Researcher: Our target is a DUF7448 domain-containing protein from Staphylococcus, possibly a single domain of it. The site spans several strands and their neighbouring loops.

Target sequence: MYNNYKKFEEIKEEILYKRVTAWTDETLILDDGTVIEIVESEQDCCARAGGIWSNVKLDALITNVKIENEITRPILEDYPDDETESLATVVLYHNQNPIAQGSCYADAGNSDFYYSVCSLKIKDIHYPVVKHG

Starting nanobody: QVQLVESGGGLVQAGGTLKLSCAASGSSVSSLYLAWYRQAPGKQRELVASILLNGSTDYADSVKGRFTISKDNAENTLYLRMNSLKPEDTAVYYCKARKLANGDSYHYWGQGTQVTVSS

Modeller: The structures and binding effects are computed, so they are plausible estimates rather than measurements. Numbering is sequential along each chain, without an antibody scheme. Each mutant is compared with the parent, the best design so far.

Researcher: Binder Thr57, in CDR2, only grazes target Arg48. What is expected of T57W?

Modeller: Binding is likely much impaired. Tryptophan finds no lasting target contact. Its bulk may disturb CDR2, though the contacts don't explain so large a loss.

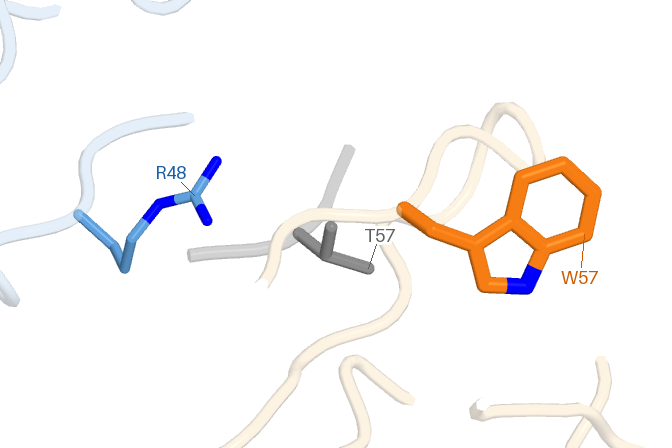
T57W beside target Arg48, with the old side chain gray, the new one orange and target residues blue. Only one of the repeated predictions is pictured each time, with dashes for its possible hydrogen bonds; the description keeps to bonds found in a majority of the models.

Researcher: Binder Ser50, in CDR2, rests against target Arg48 and hydrogen-bonds to it. Does S50D cost us anything?

Modeller: Yes, predicted binding falls. Aspartate makes a salt bridge with Arg48, but binder Tyr33 loses target Gly50, Gly51 and Tyr105. That loss may outweigh the charge pairing.

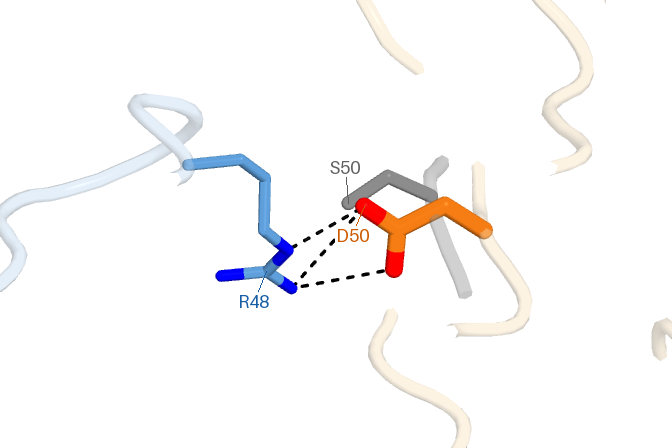
S50D beside target Arg48.

Researcher: Binder His107, in CDR3, touches target Ile75 and hydrogen-bonds to Glu85. Should I prioritize H107V?

Modeller: No particular reason; predicted binding is about unchanged, so histidine stays. Valine meets target Ile75 and Glu77, and its backbone hydrogen-bonds to that of Leu76, perhaps offsetting the lost bond.

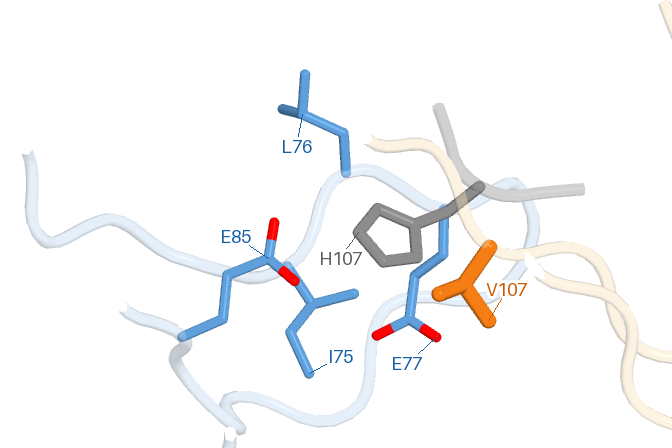
H107V with target Ile75, Leu76, Glu77 and Glu85.

Researcher: Binder Leu100, in CDR3, nestles against target Gly51, Ile52, Ser103 and Tyr105. How should L100F compare with the parent?

Modeller: Likely far worse. The mutant has no reliable placement on the target. A rigid ring may not fit the space that leucine fills.

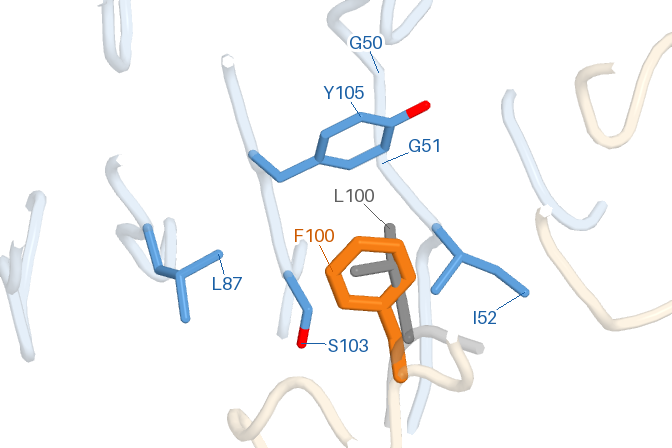
L100F with target Gly51, Ile52, Ser103 and Tyr105.

Researcher: Binder Tyr33, in CDR1, lies against target Gly50 and Tyr105 and hydrogen-bonds to the Gly51 backbone. Is there a cost to Y33F?

Modeller: No, it gains predicted binding and becomes the parent. Phenylalanine lies against all three residues. Glycines leave the strand backbone exposed, and a ring may settle there better without a hydroxyl that is costly to bury.

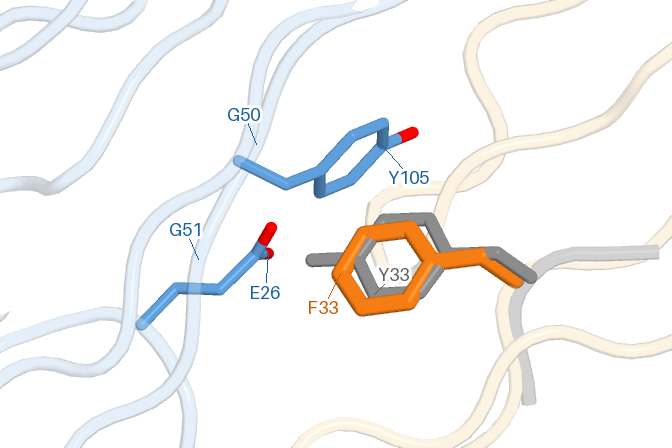
Y33F with target Gly50, Gly51 and Tyr105.

Researcher: Binder Leu53, in CDR2, contacts target Glu26 and Ile52. Does L53K deserve priority?

Modeller: No, expected binding falls. Lysine keeps Ile52 and forms a salt bridge with target Asp25. Such a bridge, competing with water, may be worth less than leucine's nonpolar packing.

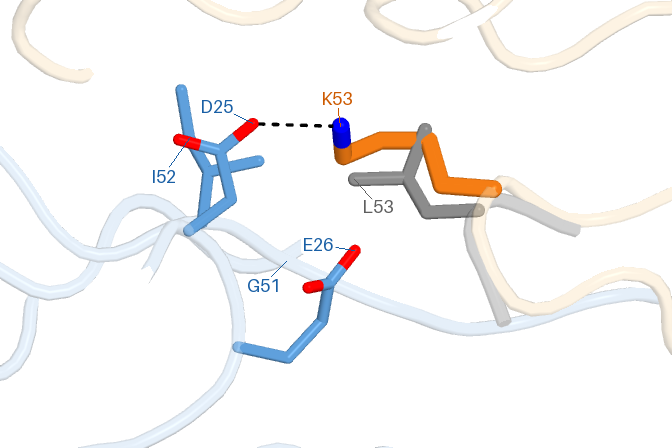
L53K with target Asp25, Glu26 and Ile52.

Researcher: Binder Leu52, also in CDR2, sits against target Glu40 and Arg48. What is the forecast for L52F?

Modeller: Likely impaired binding. Phenylalanine keeps Arg48 but loses Glu40, the nanobody shifts, and binder Phe33 leaves target Gly50. The larger side chain probably pushes this patch out of alignment.

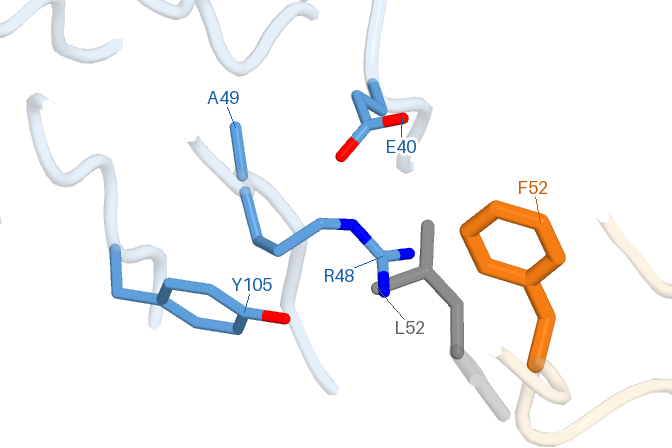
L52F with target Glu40, Arg48, Ala49 and Tyr105.

Researcher: Binder Arg98, in CDR3, forms salt bridges with target Glu85 and Asp107, and both touches and hydrogen-bonds to Tyr105. Does R98F sacrifice anything?

Modeller: Yes, a great deal of predicted binding. No dependable bound arrangement emerges. The ring may be hard to accommodate beside those acidic residues.

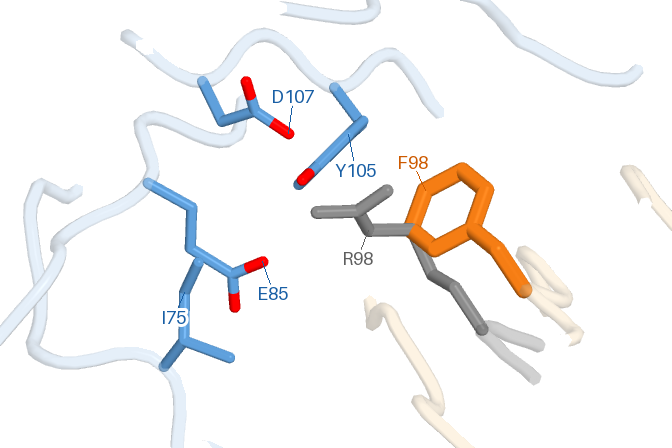
R98F with target Ile75, Glu85, Tyr105 and Asp107.

Researcher: Should I prioritize R98V, which replaces that same salt-bridging arginine?

Modeller: There is no clear reason to; modelled binding is about level, and arginine stays. Valine touches target Tyr105, and the nanobody shifts, bringing binder Tyr37 against target Cys46. The salt bridges therefore seem replaceable, suggesting that phenylalanine's problem is more shape than lost charge.

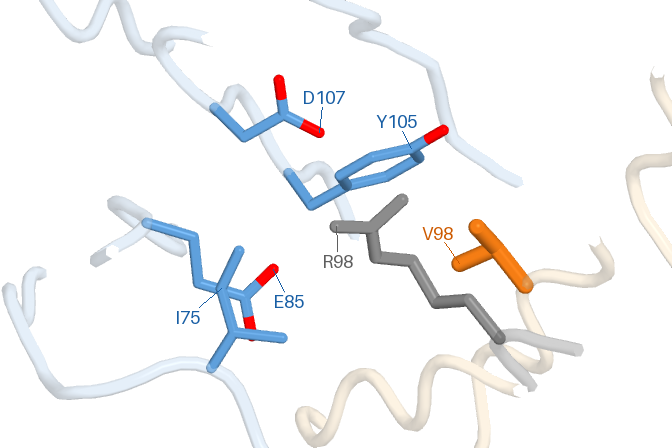
R98V with target Ile75, Glu85, Tyr105 and Asp107.

Researcher: Back at binder Ser50, hydrogen-bonded to target Arg48, what is expected of S50T?

Modeller: Likely weaker binding. Threonine hardly reaches Arg48, binder Ser56 loses a hydrogen bond to it, and binder Leu52 parts from target Glu40. Like aspartate, threonine is larger than serine and may crowd this cluster.

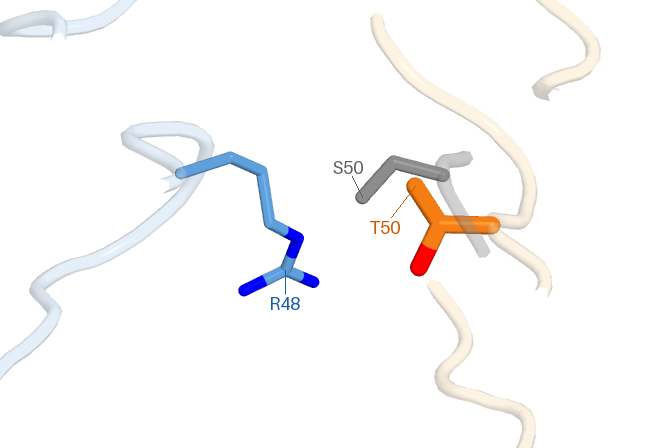
S50T beside target Arg48.

Researcher: Binder Ser105, in CDR3, hydrogen-bonds to target Glu85, touches Leu87 and has a backbone hydrogen bond with Arg73. Do we lose anything with S105G?

Modeller: Yes, predicted binding drops sharply. Only the Arg73 bond survives there, and binder Phe33, Leu52 and Arg98 also lose contacts. Removing the side chain and adding flexibility may loosen CDR3.

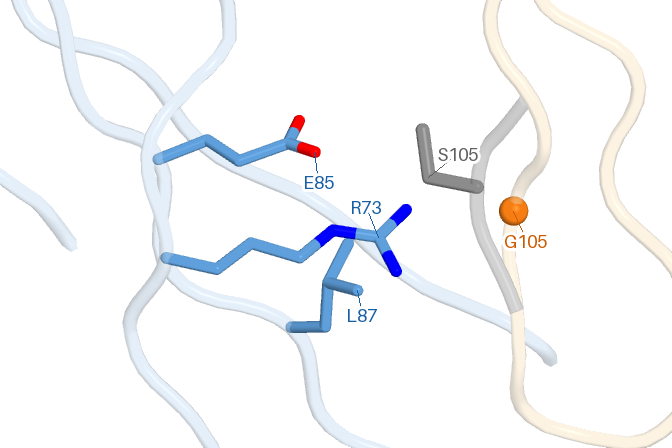
S105G with target Arg73, Glu85 and Leu87.

Researcher: Binder Arg98 still engages target Glu85, Tyr105 and Asp107. Is R98P one to prioritize?

Modeller: No, expected binding falls steeply, and the mutant cannot be placed with confidence. Unlike valine, proline removes a backbone hydrogen-bond donor and locks the chain, which may distort the base of CDR3.

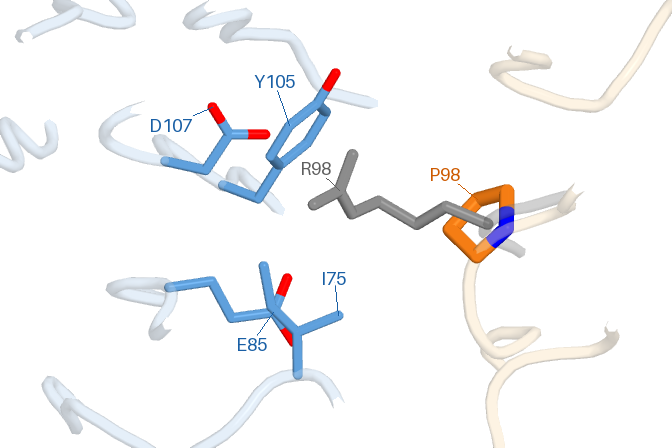
R98P laid onto the parent's pose, with target Glu85, Tyr105 and Asp107.

Researcher: Binder Asp58, in CDR2, hydrogen-bonds to target Gln43 and leans on Arg48. How should D58H fare?

Modeller: Likely comparably to the parent, which is retained. Histidine contacts target Cys45, Cys46 and Arg48 and hydrogen-bonds to the Cys45 backbone. These gains may balance hydrogen bonds lost here and elsewhere.

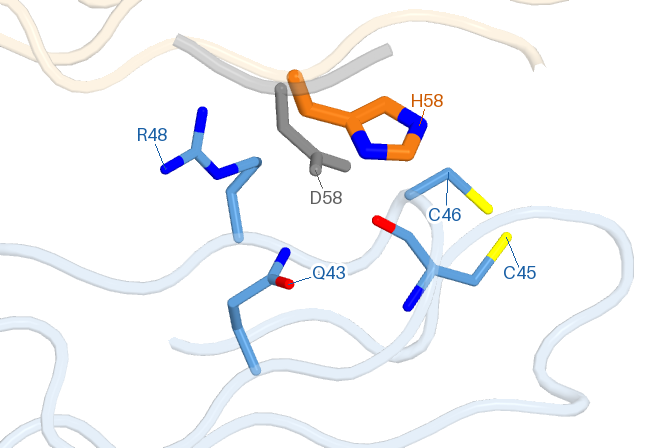
D58H with target Gln43, Cys45, Cys46 and Arg48.

Researcher: Does L100E cost anything, at the binder leucine lying among target Gly51, Ile52, Ser103 and Tyr105?

Modeller: Yes, much of the predicted binding, and no trustworthy pose remains. Burying a charge there is probably unfavorable. Together with L100F, this suggests that both shape and nonpolar character matter.

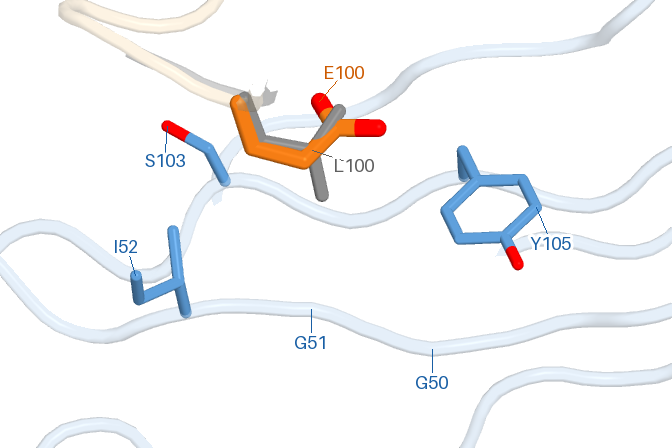
L100E laid onto the parent's pose, with target Gly51, Ile52, Ser103 and Tyr105.

Researcher: Returning to binder His107, which contacts target Ile75 and Glu85, should H107Y be a priority?

Modeller: No, computed binding is far weaker. Tyrosine keeps the Ile75 contact and the Glu85 hydrogen bond, so the contacts don't explain it. Since valine is tolerated, excess size is one possibility.

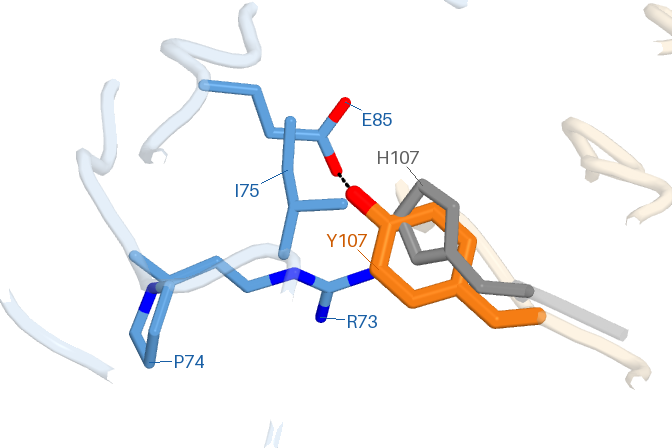
H107Y with target Arg73, Pro74, Ile75 and Glu85.

Researcher: Binder Asn54, in CDR2, just brushes target Glu26. What is the prediction for N54S?

Modeller: Likely improved binding, so this mutant becomes the parent. Serine also only skims Glu26, while binder Asp58 gains a hydrogen bond to the target's Cys46 backbone. The benefit may be indirect, through the way CDR2 settles.

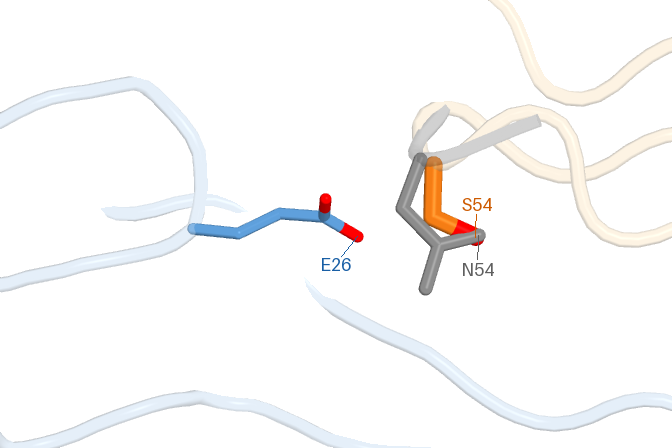
N54S beside target Glu26.

Researcher: Which design comes out best overall?

Modeller: The one carrying Y33F and N54S. It is predicted to bind far better than the start, with a confidently modelled interface.

Its sequence: QVQLVESGGGLVQAGGTLKLSCAASGSSVSSLFLAWYRQAPGKQRELVASILLSGSTDYADSVKGRFTISKDNAENTLYLRMNSLKPEDTAVYYCKARKLANGDSYHYWGQGTQVTVSS

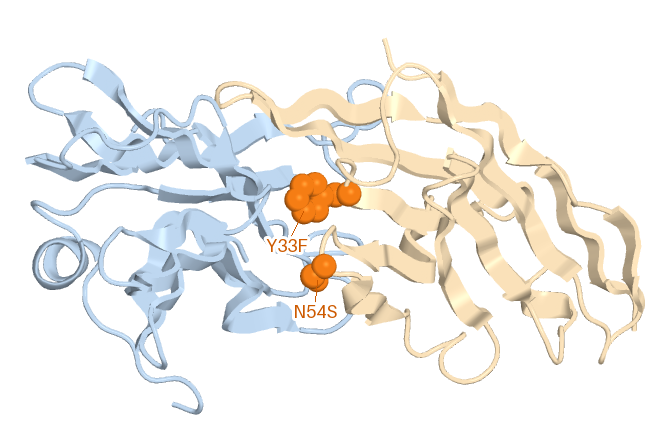
The final complex, with the target pale blue, the binder pale orange and the side chains changed by Y33F and N54S as orange spheres.

Researcher: What does this target want from a binder?

Modeller: The predictions favor nonpolar side chains over target Gly50, Gly51, Ile52 and Tyr105, supplied by binder Phe33, Leu53 and Leu100. Around target Arg48, they favor a small hydrogen-bonding serine at binder position 50 and leucine at 52, with serine nearby at 54. Binder Ser105 appears to steady CDR3 against target Glu85 and Leu87. Binder Asp58, Arg98 and His107 add polar contacts, though histidine at 58 or valine at 98 or 107 serves about as well when introduced singly.

On the binder, the predictions argue against the larger aromatics tried at 52, 57, 100 and 107, phenylalanine or proline at 98, threonine at 50 and glycine at 105. They also disfavor the charges tried at 50, 53 and 100, even where a new salt bridge forms.